Side-chain changes in a minibinder against a Spirochaetia deaminase domain

The target is a CMP/dCMP-type deaminase domain-containing protein from Spirochaetia, modelled with this sequence: MLHPPHRACIRALELAHEAFDHGETPIGAVVCDSRGQILGEGRNRILEKVDPSWHAELKAIQAACEHLKSERIPDAILISTLEPCIMCSGLILHSRISAVAFMAPSTRWPGLSTLLENLKDEINHHPAWRLLEDYENRSSALLTRFFEKQRESRHP

The starting design is a minibinder of 94 residues: NKEEKIKKIKELEEKLKEVKKKIKESDESALKELKRDLMEILISLDVTVKITAEDWEIYFNAIRKVKNLKGLEELVKAVLEYAKRLREKVKAKN

Backbone model:
Amino acid sequence: MLHPPHRACIRALELAHEAFDHGETPIGAVVCDSRGQILGEGRNRILEKVDPSWHAELKAIQAACEHLKSERIPDAILISTLEPCIMCSGLILHSRISAVAFMAPSTRWPGLSTLLENLKDEINHHPAWRLLEDYENRSSALLTRFFEKQRESRHP
Amino acid sequence: NKEEKIKKIKELEEKLKEVKKKIKESDESALKELKRDLMEILISLDVTVKITAEDWEIYFNAIRKVKNLKGLEELVKAVLEYAKRLREKVKAKN
């Protein structure tokens, strides 16, 4: 899998910082075409919307499908600041997205890489994926800072 | 190695000078593109020398939040001076 355009990666990271500013888990995502045009974007808004499914990836994919008037977007690239969870990974499979790039691996719960490895013979779509090493330190540091800040507000 | 890092930082300083020139030749409609150019340079600098988390957050948030070309030009100047300091720090290491 080729490195996605830096323009789209920067936008995903900007969205993660926006989520941080609003007290949300700092996750941002964009969906772009093969030329790097952004088709959809999103950030976590779980607390703001009182909706556990309001994940950056889900909203980015929904926006891209709406923009293209199609539930299947096989030429699209998803870029997320964190490895997609199982819920969003299911949407990735249903939407036929061919490529997924993420800036930090999932360590708390199984994510896209775990799903693809363990269910490869059980599913009929296998997106390519990669870790974006250029962004890993920044995405991981932002997530760490968020959880440290949240711990401090619980234990002042 | 040390010599490669210094060469890469010097290249990024030249790119910063080019962004500064583009700002002076542009109107406010170019703000988004030029912010992205500066952001890409900041990321390249981080890859080269692994800048501190504190400095990263200062520059990344300042660039993300800047509203006009005048402010962006001041940020380009600040990042250029920062890059020069990082180059000197790399040069001074044994």

The site lies on two helical stretches of the target. The first, from H6 to D21, carries hydrophobic I10 and L13 among the polar side chains of R7, R11, E14 and H17. The second runs from D134 to R145 and includes Y135 and R138. In the starting design, binder helix 2 places M39, E40 and I43 around target I10, with R36 against target R7 and V47 against target D134. Binder D46, W56 and the backbone of loop residue I51 meet target R138. Along binder helix 3, E57 pairs with target R145, while F60 and R64 lie across the target surface from L13 to D21.

All structures and effects described here come from computation, and none has been measured in an experiment. Each mutant is made from and compared with the current lead, which at first is the starting design.

R64Q, in binder helix 3, ranks worse than the starting design. The arginine lies along target E14 and H17 and ends in a salt bridge with D21. Glutamine is shorter and neutral, so losing that charge pair is a likely cause, although the mutant cannot be placed on the target reliably enough to confirm it.

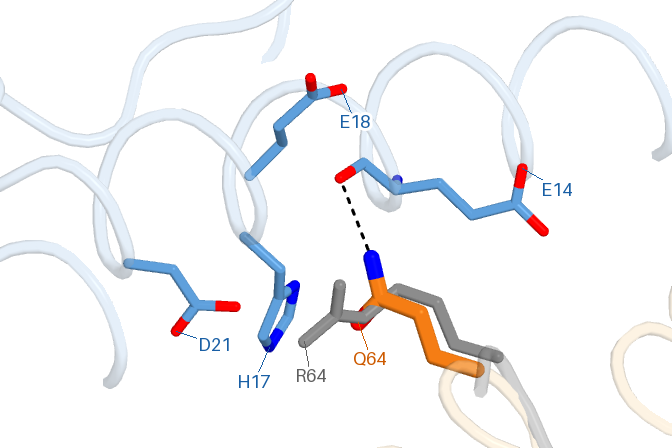
Binder change R64Q near target E14, H17, E18 and D21, with the old side chain in gray, the new one in orange and target residues in blue. Dashes in these pictures mark polar contacts in a single prediction; only those that persist from model to model count as bonds in the text.

With E40Q/F60L, predicted binding is far weaker. In the current lead, binder E40 rests against target H6 and I10, and the F60 ring covers target L13, E14 and H17. Glutamine keeps the shape of glutamate without its charge, while leucine offers less surface than phenylalanine. The mutant's binding mode is uncertain, and the loss cannot be assigned to either change alone.

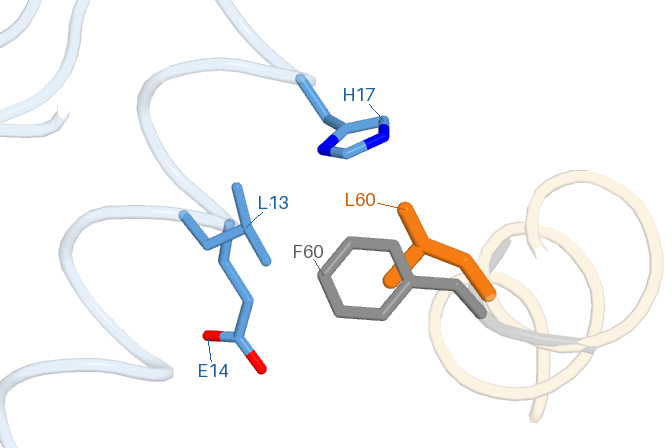
F60L, superimposed on the earlier design's pose, beside target L13, E14 and H17.

Computed binding goes down sharply for N61F. Binder N61, on helix 3, only grazes target H17, so there is little direct contact to lose, and the mutant gives no dependable complex to inspect. A bulky ring may crowd this edge of the interface, but the contacts do not explain the result.

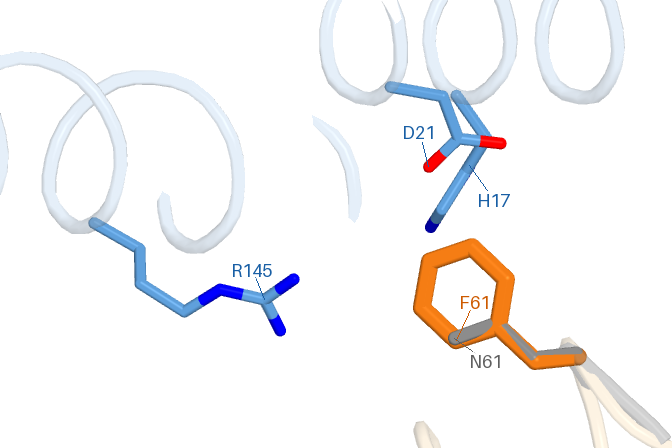
N61F overlaid on the earlier design's pose, with target H17, D21 and R145.

M39A ranks better and becomes the current lead. Alanine at this helix 2 position still touches target I10, as methionine does. Elsewhere, binder W56 gains contact with target L13, while binder I43 loses contact with target I10. Removing the long, flexible methionine may let the helices settle differently, bringing the tryptophan onto a hydrophobic part of the target.

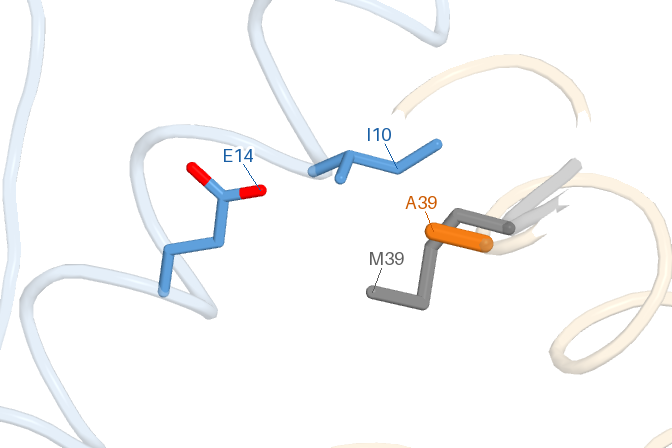
M39A next to target I10 and E14.

A53E, added to the M39A design, makes predicted binding much weaker. Binder A53 sits near the start of helix 3, just within reach of target R138. A glutamate might be expected to pair with that arginine, yet the mutant has no well-defined placement on the target. The existing contacts offer no clear reason for the drop.

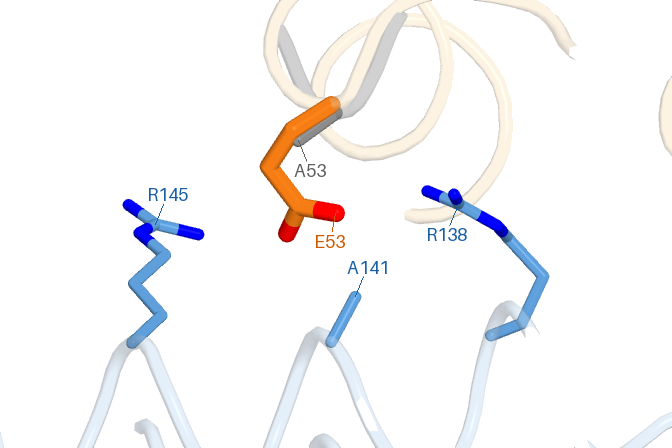
A53E modelled onto the earlier design's pose, near target R138, A141 and R145.

The double mutant I51L/R64M ranks worse. Binder I51 makes only marginal contact with target R138 in the current lead, whereas L51 forms a backbone hydrogen bond to it. M64 still lies against target E14 and H17 but has no charge to pair with D21, and binder F60 loses its contact with E14. Taken with R64Q, this suggests that the salt bridge matters, though the effect of I51L is not separated out.

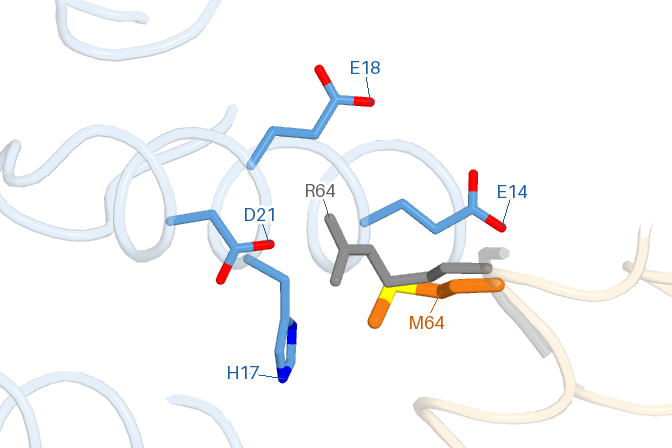
R64M alongside target E14, H17, E18 and D21.

W56T causes a large fall in computed binding. In the current lead, this helix 3 tryptophan touches both target L13 and R138, spanning the two stretches of the site. A broad indole ring suits both a leucine and the long side chain of an arginine. Threonine is probably too small to bridge them, and the mutant's position on the target is unresolved.

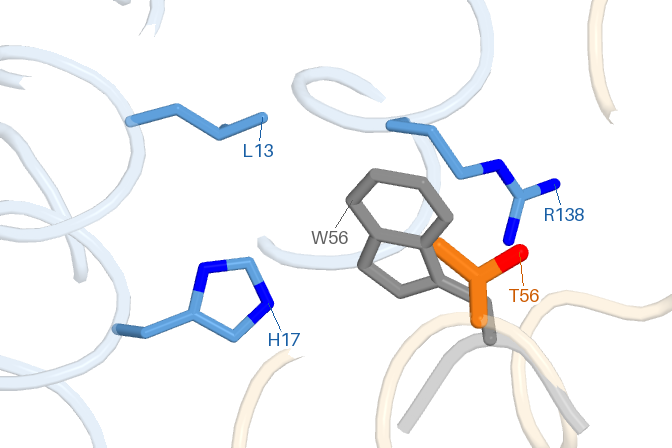
W56T placed on the earlier design's pose, with target L13, H17 and R138.

Predicted binding is far weaker for R64K. Lysine keeps the positive charge that pairs with target D21, but no reliable complex emerges, so charge alone appears insufficient. Arginine reaches farther, and its flat guanidinium group can donate hydrogen bonds in several directions. That geometry may be what lets it meet D21 while lying against target E14 and H17.

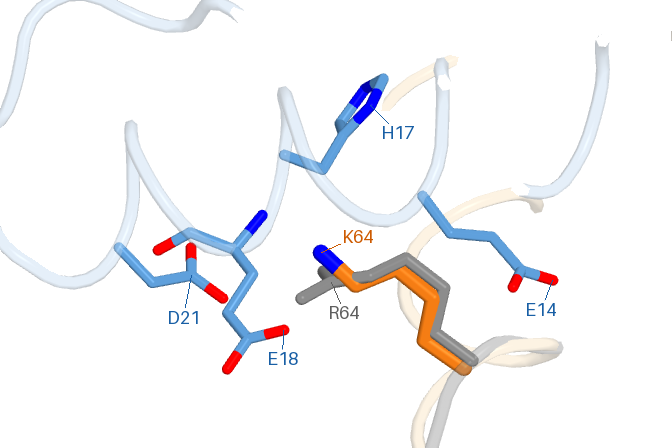
R64K superimposed on the earlier design's pose, facing target E14, H17, E18 and D21.

V47R ranks far worse than the current lead. The new arginine on helix 2 keeps valine's contact with target D134 and adds a salt bridge to it, and binder R36 gains another with target E14. However, binder W56 loses target L13, and binder F60 loses target E14. The binder seems to shift in a way that trades aromatic packing for charge pairs, which often contribute little when exposed to water.

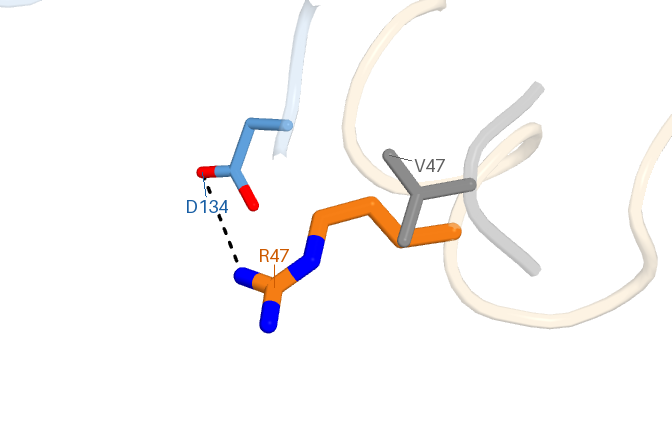
V47R beside target D134.

For F60I/R64N, computed binding drops steeply. The original residues sit a helical turn apart and together cover target L13, E14, H17 and D21. Isoleucine lacks the flat face of phenylalanine, and asparagine has neither the length nor the charge of arginine. Either change could account for the loss, and the modelled complex is too uncertain to show new contacts.

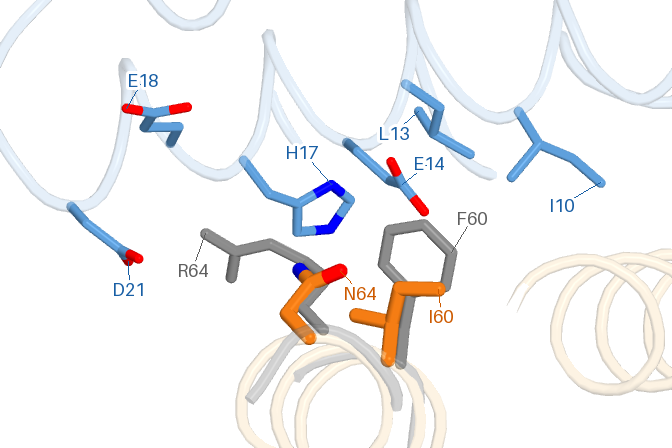
F60I/R64N overlaid on the earlier design's pose, with target I10, L13, E14, H17, E18 and D21.

F60R/R64H, at the same binder positions, also ranks far worse. Arginine at 60 could in principle pair with target E14, but it brings a charge to where phenylalanine covers hydrophobic L13. Histidine at 64 is short and mostly neutral, so it is unlikely to preserve the bridge to target D21. With no trustworthy structure for the mutant, both explanations remain inferences.

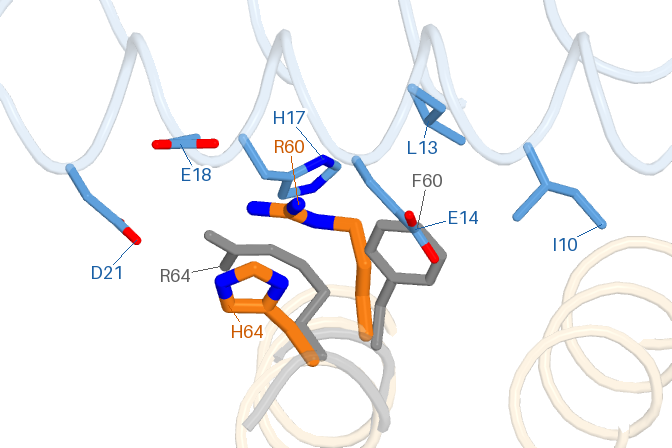
F60R/R64H set on the earlier design's pose, near target I10, L13, E14, H17, E18 and D21.

Predicted binding is stronger with R36Y. In the current lead, binder R36 on helix 2 rests against target R7 and holds its positive charge close to target R11. Tyrosine keeps the R7 contact, extends over target I10 and E14, and hydrogen bonds to E14. Binder F60 also gains contact with I10. The benefit plausibly combines relief of charge repulsion with fuller packing. R36Y/M39A is now the current lead.

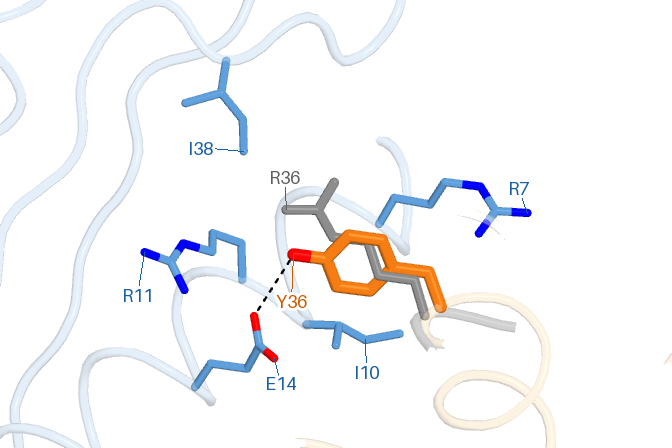
R36Y among target R7, I10, R11, E14 and I38.

W56E sends computed binding far down. The change removes the ring between target L13 and R138, and the mutant adopts no clear orientation on the target. Glutamate complements the charge of R138 but is a poor partner for leucine. As with W56T, the likely problem is the loss of a large, mostly nonpolar surface.

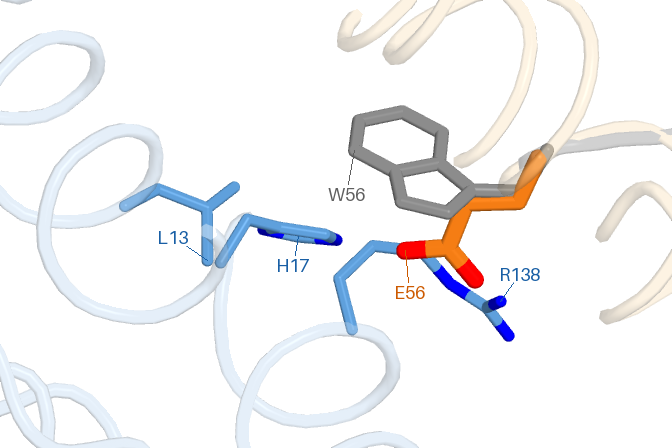
W56E mapped onto the earlier design's pose, beside target L13, H17 and R138.

A39L/A53E ranks better, and both changes are carried into the current lead. Binder L39 keeps the contact with target I10 using a larger hydrophobic side chain, and E53 forms a salt bridge with target R138, which alanine scarcely reaches. Binder E57 gains packing against target R145 and binder K65 pairs with target D21, while binder F60 loses its contact with I10.

A53E alone ranks far worse in the M39A design, so its effect may depend on the residues at binder positions 36 and 39. Alternatively, leucine may more than offset a cost of the glutamate. No mutant tests A39L alone, so the gain belongs to the pair.

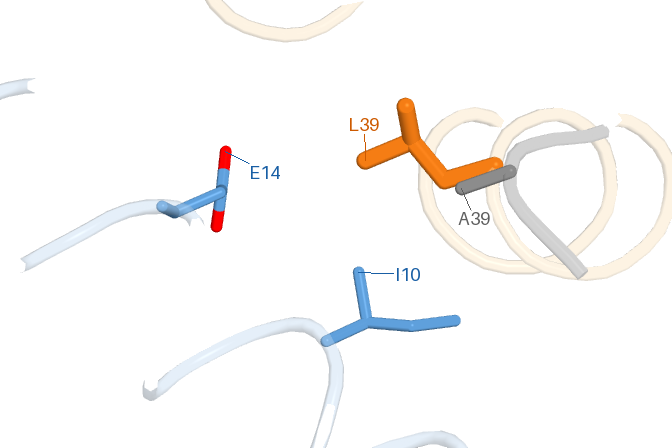
A39L near target I10 and E14.

V47I leaves predicted binding about the same and is not kept. Isoleucine touches target D134 as valine does, while binder Y36 loses contact with target R7 and binder E40 with target H6. The position appears to tolerate a slightly larger branched side chain without benefiting from it.

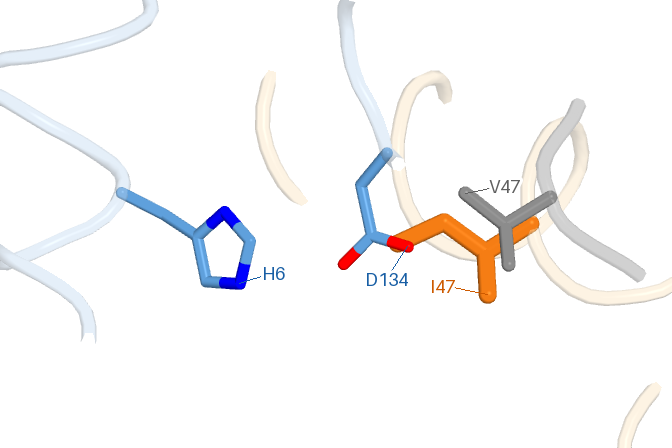
V47I with target H6 and D134.

T52V/F60K gives much weaker predicted binding. Binder T52, in the loop between helices 2 and 3, only brushes target R138, whereas F60 lies over target L13, E14 and H17. Replacing that ring with a flexible, charged lysine is the more obvious suspect, but valine also removes a hydroxyl that could stabilize the start of helix 3. The mutant cannot be positioned with confidence, and the two effects are not separable.

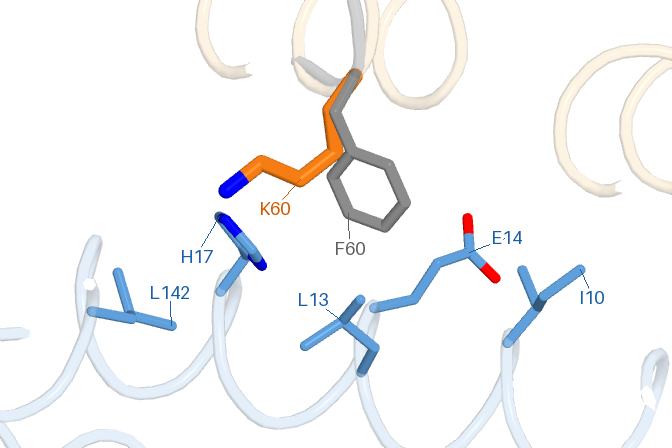
F60K superimposed on the earlier design's pose, with target I10, L13, E14, H17 and L142.

The best design overall is R36Y/M39L/A53E, which ranks far better than the starting design and has a confidently predicted interface. Its sequence is: NKEEKIKKIKELEEKLKEVKKKIKESDESALKELKYDLLEILISLDVTVKITEEDWEIYFNAIRKVKNLKGLEELVKAVLEYAKRLREKVKAKN

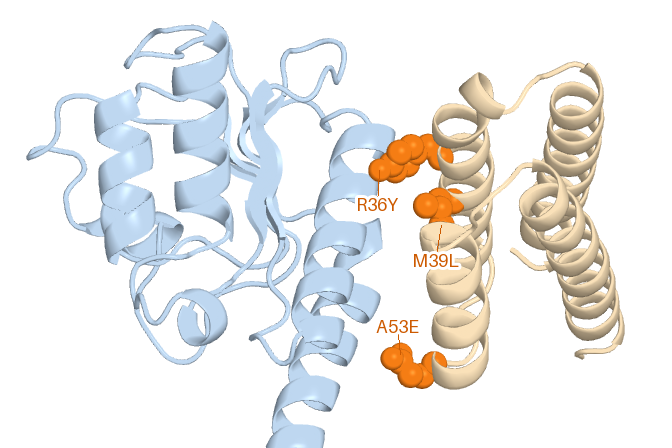
The whole final complex, with the target in pale blue, the binder in pale orange and the side chains that differ from the start as orange spheres.

Against this target, the predictions favor a binder that covers target I10 and L13 with nonpolar side chains and matches the charges around them. On binder helix 3, this means tryptophan at 56 to span target L13 and R138, and arginine at 64 to lie along target E14 and H17 and reach D21. Phenylalanine at 60 also appears important, although it is only ever replaced together with another residue. On helix 2, tyrosine at 36 suits the target surface formed by R7, I10, R11 and E14 better than arginine does. Position 39 meets target I10 with alanine or leucine in the improved designs, and position 47 accepts valine or isoleucine.

Around this core, the best model pairs binder D46 and E53 with target R138, binder E57 with target R145, binder E33 with target R7, binder K35 with target E14, and binder K65 with target D21. Of these, E53 is supported only in the company of Y36 and L39. The predictions disfavor small or charged replacements for W56, shorter side chains at 64 even when positive, a bulky ring at 61, and new salt bridges that come at the expense of aromatic packing.